# Reading a minibinder's interface with a CopG family regulator

An isoleucine, offering a hydrophobic side chain from a loop between a proline and a glycine, marks this site on the target, a CopG family transcriptional regulator from Actinomycetota. Around it lie another short loop and helices bearing polar and charged residues. The binder is a helical protein of 91 residues. Nothing here has been assayed: all structures and effects on binding are a model's predictions.

Target sequence: MSTSIRISDATSRWLSERASREGTSAQVLLNRLIREGVAQLEHPGIVFRGPIGDRRAALAAGPDVWEIVARLQELDGPVERRIAVLSAQSDLHSRKIELAVAYAREHGSEIGARIGRNRESTETAQRGLGTRMQPAAETYGRHALEGRAEG

Starting design: NEFKNEVIKFLEGMIDKVEEKIESADDADKERLYDLLDLLGYLLFFVKNIDKYSKEEIEKRVIKIIKLFRRVIKGMSPEDVIKFYDKYFGQ

The two are predicted to dock like this:
């Protein structure tokens, strides 16, 4: 059973113009915009940024979600205490850190993969990738936070 | 020309197939399937507009296509790539 959705000519033109600027197909962009848009409705305060191949969930006026979760993994104790410590050590209000944690709990494979990529790229043997990593490093964000919170 | 149009039709079909498969895909494969969509969308746009590009722009875009392709297959042996293809796009 196929799904079809009717889009006005004006909306289609906006989509096509944006797709042209990004150098991608309108169909691929449309589905990404819907996916990211729904995620933003479910996680108010989370936005998506970055080019094709490096789209990242982030706080609107703050770091990427994976960065926040990685910092929390370096701390000990229950998650609430770790959030308070990170908030005291940074310009991030604890409520913003909580938004990033909530996103990571729902998107653990995504966030875990990005944390894994960062660890590999900070090793001196790695070249040309910066902070981007493969999704093979799953569960870092969700399970690590939950385990440390309980421990 | 006919070859260009055949490539365009193939890429459009592959995009449709990936989008159909993503919702039911294993969680471990979803990130790779999204990377594949990024590659396919970028490649489709490149093919549609290749006649408009300078040599310098072609080189820039080919480098990005290679980077996107490497992201899709990262960590996979040739056998792994075949298994992945068969799992989602095989008969």
């Amino acid at each position: 059973m196929s799904t079809s959705i009717r889009i006005s000519d004006a909306t289609s033109r906006w989509l096509s113009e944006r797709a042209s600027r990004e150098g991608t197909s309108a169909q691929v962009l449309l589905n990404r915009l819907i996916r990211e848009g729904v995620a933003q409705l479910e996680h108010p305060g989370i936005v998506f940024r970055g080019p094709i191949g490096d789209r990242r969930a982030a706080l609107a006026a703050g770091p990427d979600v994976w960065e926040i979760v990685a910092r929390l993994q370096e701390l000990d104790g229950p998650v609430e205490r770790r959030i308070a410590v990170l908030s005291a050590q940074s310009d991030l209000h604890s409520r913003k850190i909580e938004l990033a944690v909530a996103y990571a709990r729902e998107h653990g494979s995504e966030i875990g993969a990005r944390i894994g990529r960062n660890r590999e790229s900070t090793e001196t043997a790695q070249r040309g990738l910066g902070t981007r990593m493969q999704p093979a490093a799953e569960t870092y964000g969700r399970h690590a936070l939950e385990g440390r919170a309980e421990g | 020309n006919e070859f260009k149009n055949e490539v365009i039709k193939f890429l459009e079909g592959m995009i449709d197939k990936v989008e159909e498969k993503i919702e039911s895909a294993d969680d471990a494969d979803k990130e790779r399937l999204y990377d594949l969509l990024d590659l396919l969308g970028y490649l489709l746009f490149f093919v549609k507009n290749i006649d408009k590009y300078s040599k310098e722009e072609i080189e820039k875009r080919v480098i990005k296509i290679i980077k996107l392709f490497r992201r899709v297959i990262k960590g996979m042996s040739p056998e792994d790539v075949i298994k992945f293809y068969d799992k989602y796009f095989g008969q």

Each variant makes one substitution in the reference, the best design so far, and replaces it only by doing better. The starting design is the first reference.

## 1. L37A

Binder L37, in helix 2, only grazes target V28. Is the L37A variant expected to keep, gain or lose binding?

Result: It is expected to keep it, and the reference stands. Alanine grazes V28 too, so leucine's extra bulk probably adds little here.

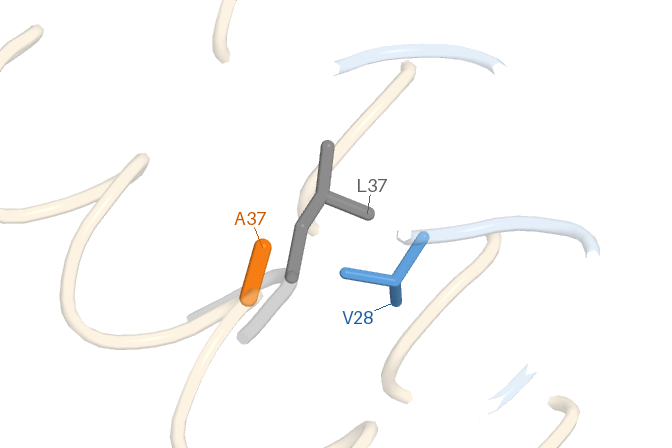
L37A beside target V28, with the old side chain gray, the new one orange and target residues blue. Only one of the repeated predictions is pictured each time, with dashes for its possible hydrogen bonds; the text follows the consensus of the predictions, so the two can differ.

## 2. D38S

Binder D38, in helix 2, rests against target I52 and hydrogen-bonds to the backbone of G53. In which direction does D38S push predicted binding?

Result: Sharply downward. The variant has no reliable bound arrangement. Serine is shorter and uncharged, and may be unable to reproduce aspartate's fit against this loop.

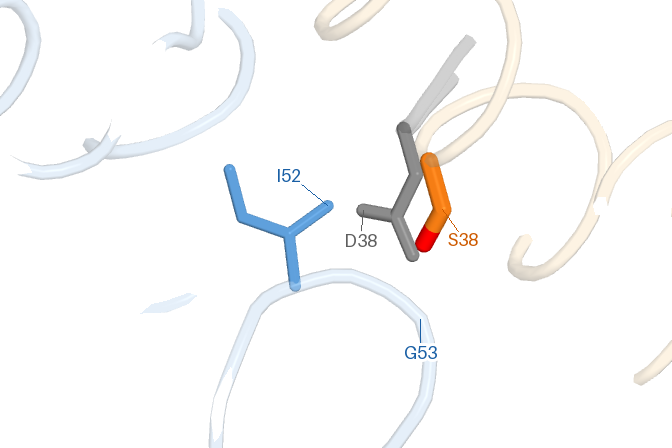
D38S with target I52 and G53.

## 3. L68T

Binder L68, in helix 3, also lies against target I52. Would the L68T variant be predicted to bind more weakly than the reference, or more strongly?

Result: More weakly. Threonine only brushes target I52 and G53, and contacts shift elsewhere: binder E31, for example, trades its packing on target E110 for a salt bridge with R114. The smaller, more polar side chain probably covers the isoleucine less well.

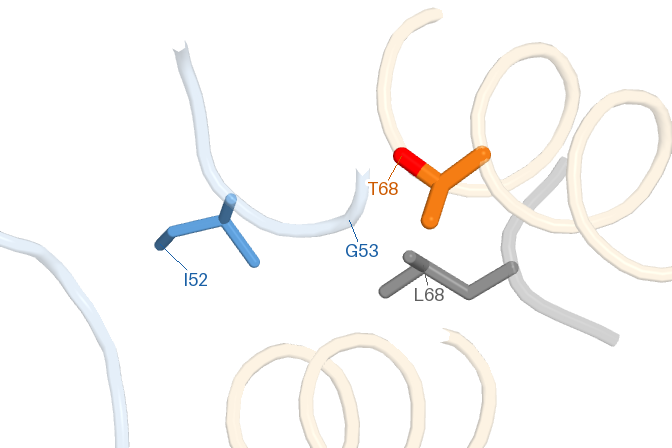
L68T with target I52 and G53.

## 4. G41A

Binder G41, in helix 2, makes a backbone-to-backbone hydrogen bond with target S25. What happens to modelled binding when the binder carries G41A?

Result: Modelled binding deteriorates severely, and the binder cannot be placed with confidence. Glycine lets two backbones approach closely, and even a methyl group may hold them apart.

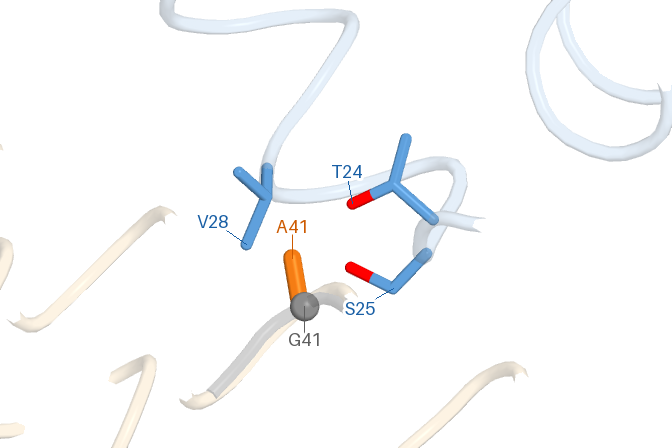
G41A laid onto the reference's pose, with target T24, S25 and V28.

## 5. F45S

Binder F45, in helix 2, lies across target S20, G23 and T24. Should we expect the F45S variant to keep, gain or lose binding?

Result: It is expected to lose binding. Serine still meets G23 and T24 but no longer reaches S20, which suggests that the ring's broad face is useful.

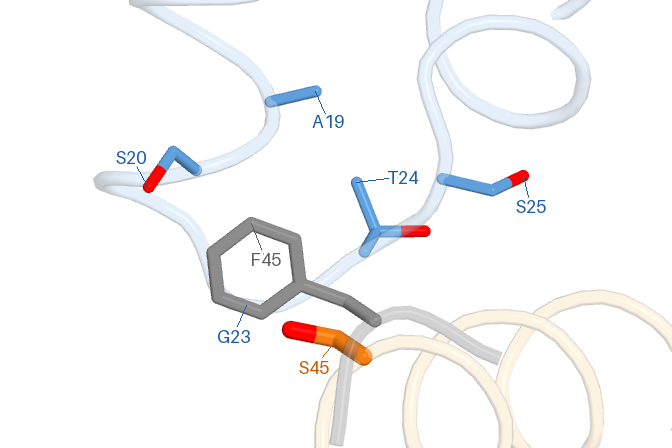
F45S with target S20, G23 and T24.

## 6. D38Q

Binder D38 contacts target I52 and the G53 backbone. Which way does D38Q move predicted binding?

Result: Far downward, with no trustworthy pose. Glutamine is longer than aspartate and serine is shorter, and both are neutral. The position may need aspartate's length, its charge, or both.

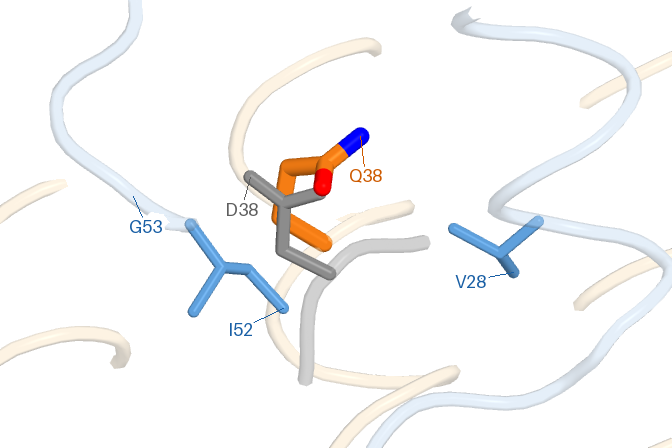
D38Q with target V28, I52 and G53.

## 7. E31D

Binder E31, in helix 2, sits against target E110, although both are negative. Is the E31D variant predicted to bind more weakly or more strongly than the reference?

Result: More weakly. Aspartate stays against E110 and hydrogen-bonds to its backbone, while binder D27 gains a backbone hydrogen bond to target S109. These contacts look favorable and do not explain the decline.

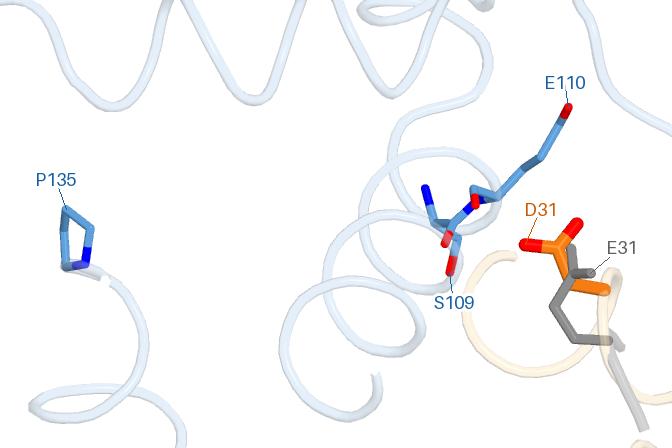
E31D with target S109 and E110.

## 8. K74Y

Binder K74, in a loop, has no lasting contact with the target. What becomes of modelled binding with K74Y?

Result: Modelled binding improves, and this variant becomes the reference. Tyrosine lies against target R117 and E120, and hydrogen-bonds to E120 and to the backbones of G116 and R117. A ring that can rest on long side chains, tipped with a hydroxyl, plausibly turns an idle position into an anchor.

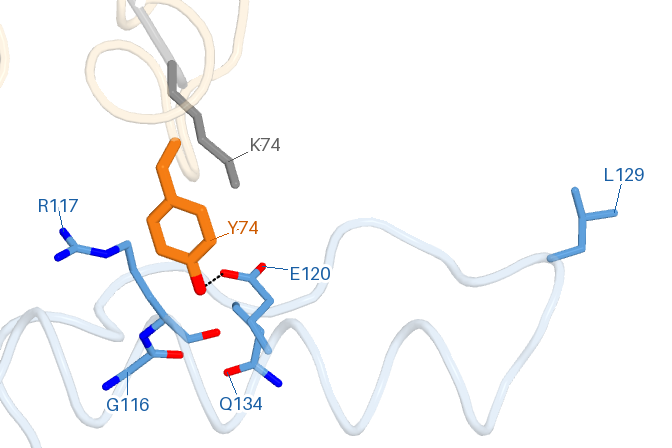
K74Y with target G116, R117 and E120.

## 9. D16N

Binder D16, in helix 1, hydrogen-bonds to target Q27. Is the D16N variant expected to keep, gain or lose binding?

Result: It is expected to keep it, so D16 stays. Asparagine makes a hydrogen bond to Q27 as well, suggesting that this neutral partner needs no charge opposite it.

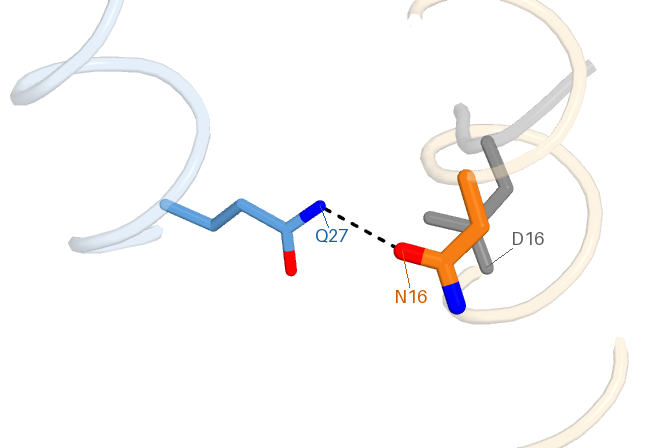
D16N with target Q27.

## 10. G41S

Binder G41 bonds to target S25, backbone to backbone. In which direction does G41S push predicted binding?

Result: Steeply downward, with no dependable placement on the target. Polar serine fares as badly as nonpolar alanine, which points to a lack of room for any side chain.

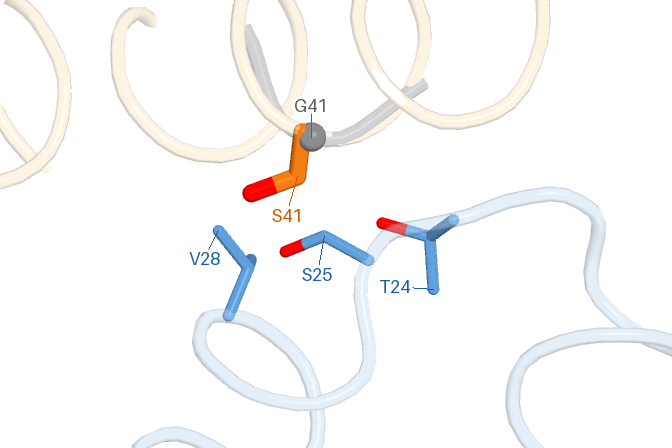
G41S laid onto the reference's pose, with target T24, S25 and V28.

## 11. F45L

The ring of binder F45 covers target S20, G23 and T24. Would the F45L variant be predicted to bind more weakly than the reference, or more strongly?

Result: Much more weakly, and its bound pose is uncertain. Hydrophobicity alone seems insufficient. Branched leucine may fit poorly where a flat ring lies easily, while small serine merely leaves a gap.

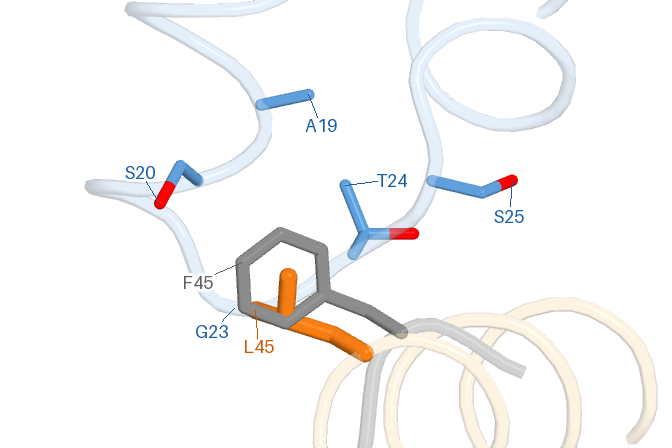
F45L with target S20, G23 and T24.

## 12. R61E

Binder R61, in helix 3, makes only glancing contact with target G23. What happens to modelled binding when the binder carries R61E?

Result: Modelled binding deteriorates greatly. Glutamate makes no steady contact, and binder K64 loses both its packing against target I52 and its hydrogen bond to that residue's backbone. Reversing the charge may unsettle helix 3 or repel target E22, though the contacts establish neither.

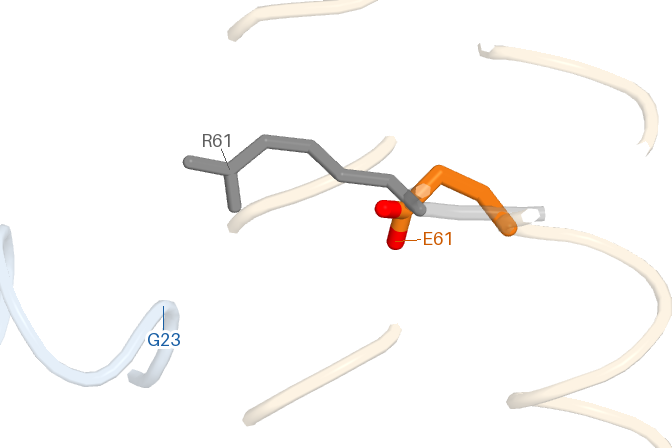
R61E with target G23.

## 13. E31D with Y74 present

In the current reference, binder E31 rests against target E110 and A113. Is E31D expected to keep, gain or lose binding in this setting?

Result: It is again expected to lose binding. Aspartate touches target S109 and E110, hydrogen-bonding to S109 and the E110 backbone, and binder R71 comes to lie against target R117. The A113 contact is gone, but that cannot account for the earlier decline, so the cause remains unclear.

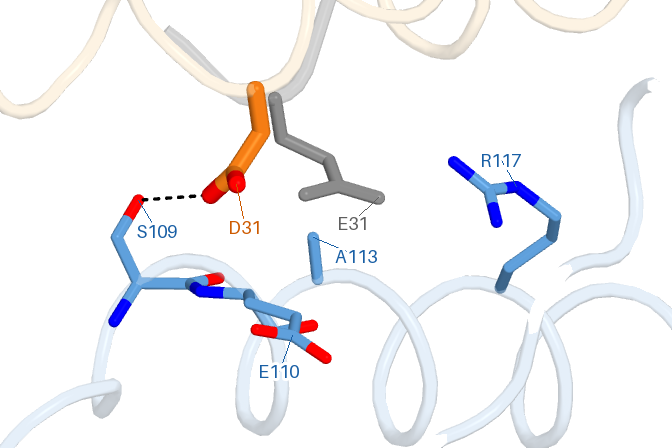
E31D with target S109, E110 and A113.

## 14. F45H

Binder F45 spans target S20, G23 and T24. Which way does F45H move predicted binding?

Result: It stays about level, and F45 is retained. Histidine covers the same residues. Alongside serine and leucine, this suggests that a flat aromatic shape matters more than hydrophobicity against this turn of the target.

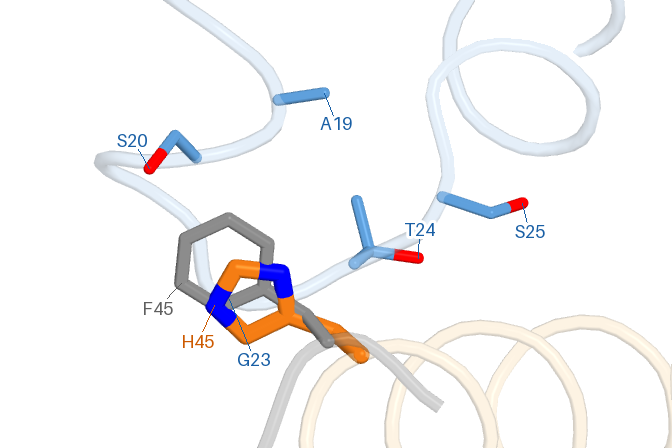
F45H with target S20, G23 and T24.

## 15. R71N

Binder R71, in helix 3, touches target G53 and hydrogen-bonds to its backbone, close to the positive target residues R114 and R117. Is the R71N variant predicted to bind more weakly or more strongly than the reference?

Result: More strongly, and it becomes the reference, carrying Y74 with it. Asparagine preserves the bond to G53 without bringing a positive charge near the arginines. Relief of that repulsion is the likely benefit.

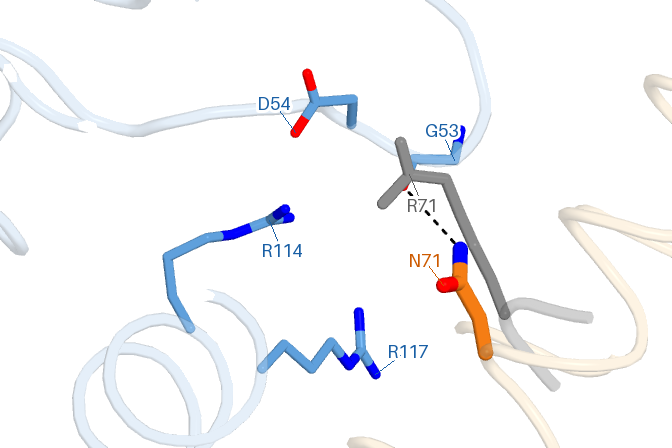
R71N with target G53, R114 and R117.

## 16. E19Y

Binder E19, in helix 1, lies against target Q27 and hydrogen-bonds to Q27 and N31. What becomes of modelled binding with E19Y?

Result: Modelled binding stays roughly level, so E19 remains. Tyrosine packs against Q27 and N31 without the hydrogen bonds, while binder I15 and D16 lose their contacts with Q27. The ring's surface may offset those losses.

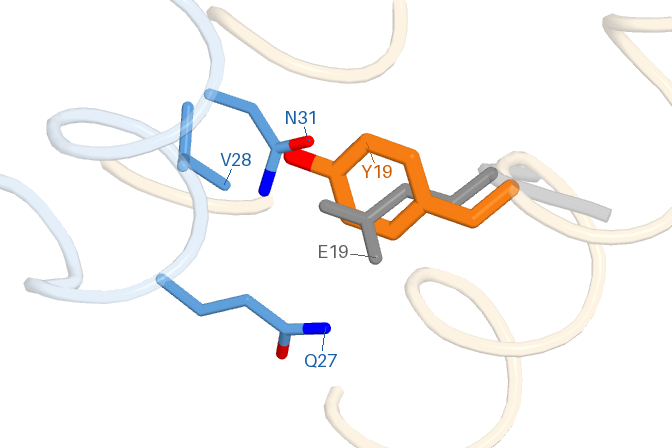
E19Y with target Q27, V28 and N31.

## 17. L44Y

In the reference, binder L44 in helix 2 just skims target S25. Should we expect the L44Y variant to keep, gain or lose binding?

Result: It is expected to keep it, and the reference is unchanged. Tyrosine makes fuller contact with S25, but covering more of this small polar residue apparently earns little.

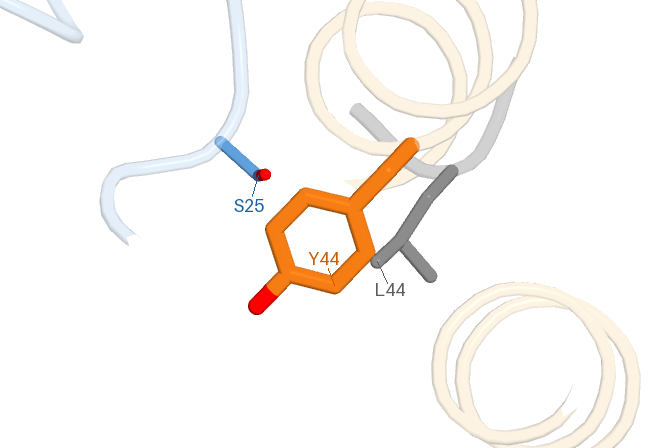
L44Y with target S25.

## 18. Y34K

Binder Y34, in helix 2, rests against target R35. In which direction does Y34K push predicted binding?

Result: Far downward. Lysine still touches R35 but sets one positive charge beside another. Binder E19 also loses its hydrogen bond to target N31, and binder D38 its packing against target I52. Repulsion and the loss of the ring probably disturb the wider interface.

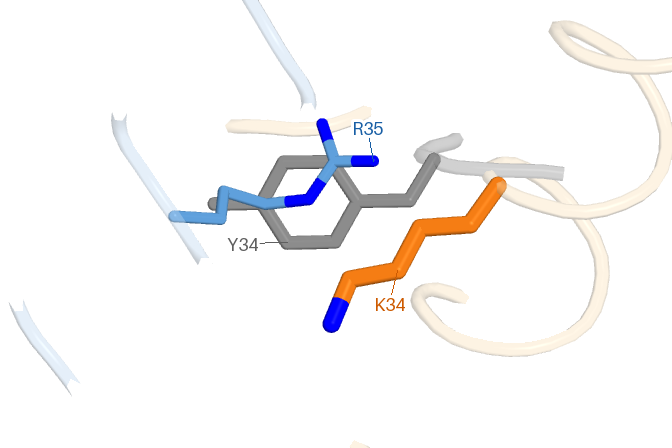
Y34K with target R35.

## What this target wants from a binder

The best design carries K74Y and R71N. It is predicted to bind far better than the starting design, with a confidently modelled interface.

Final design: NEFKNEVIKFLEGMIDKVEEKIESADDADKERLYDLLDLLGYLLFFVKNIDKYSKEEIEKRVIKIIKLFRNVIYGMSPEDVIKFYDKYFGQ

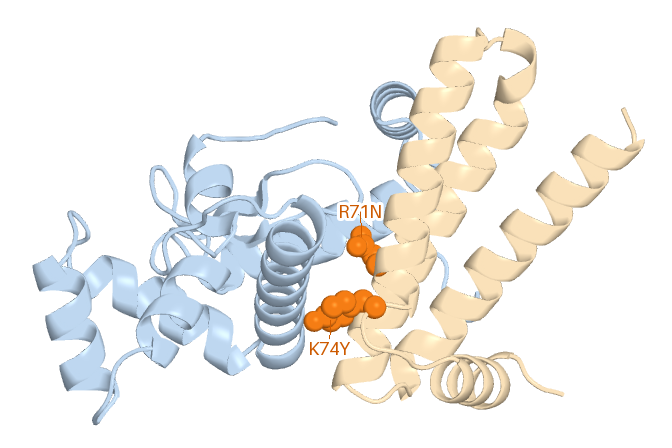
The final complex, with the target pale blue, the binder pale orange and side chains that differ from the start as orange spheres.

In binder helix 2, the predictions favor glycine at 41 against the backbone of target S25, and a flat ring, phenylalanine or histidine, at 45 over target S20, G23 and T24. Around target I52 and G53, they favor aspartate at binder position 38 and leucine at 68, joined by binder K64. D38 keeps its packing in the final model but not its G53 hydrogen bond, so that bond alone may not explain its importance.

Near the target's arginines, the predictions favor neutral or acidic partners: tyrosine at 34 against R35, asparagine at 71 bonding to G53, and tyrosine at 74 against G116, R117 and E120. Binder D35 also forms a salt bridge with target R117, though no variant tests it. Binder positions 16, 19, 37 and 44 tolerate the substitutions tried.

The predictions argue against a side chain at 41, positive charge at 34 or 71, leucine or serine at 45, threonine at 68, and replacing D38. They also favor keeping R61 over glutamate and E31 over aspartate, preferences that those residues' own contacts would not reveal.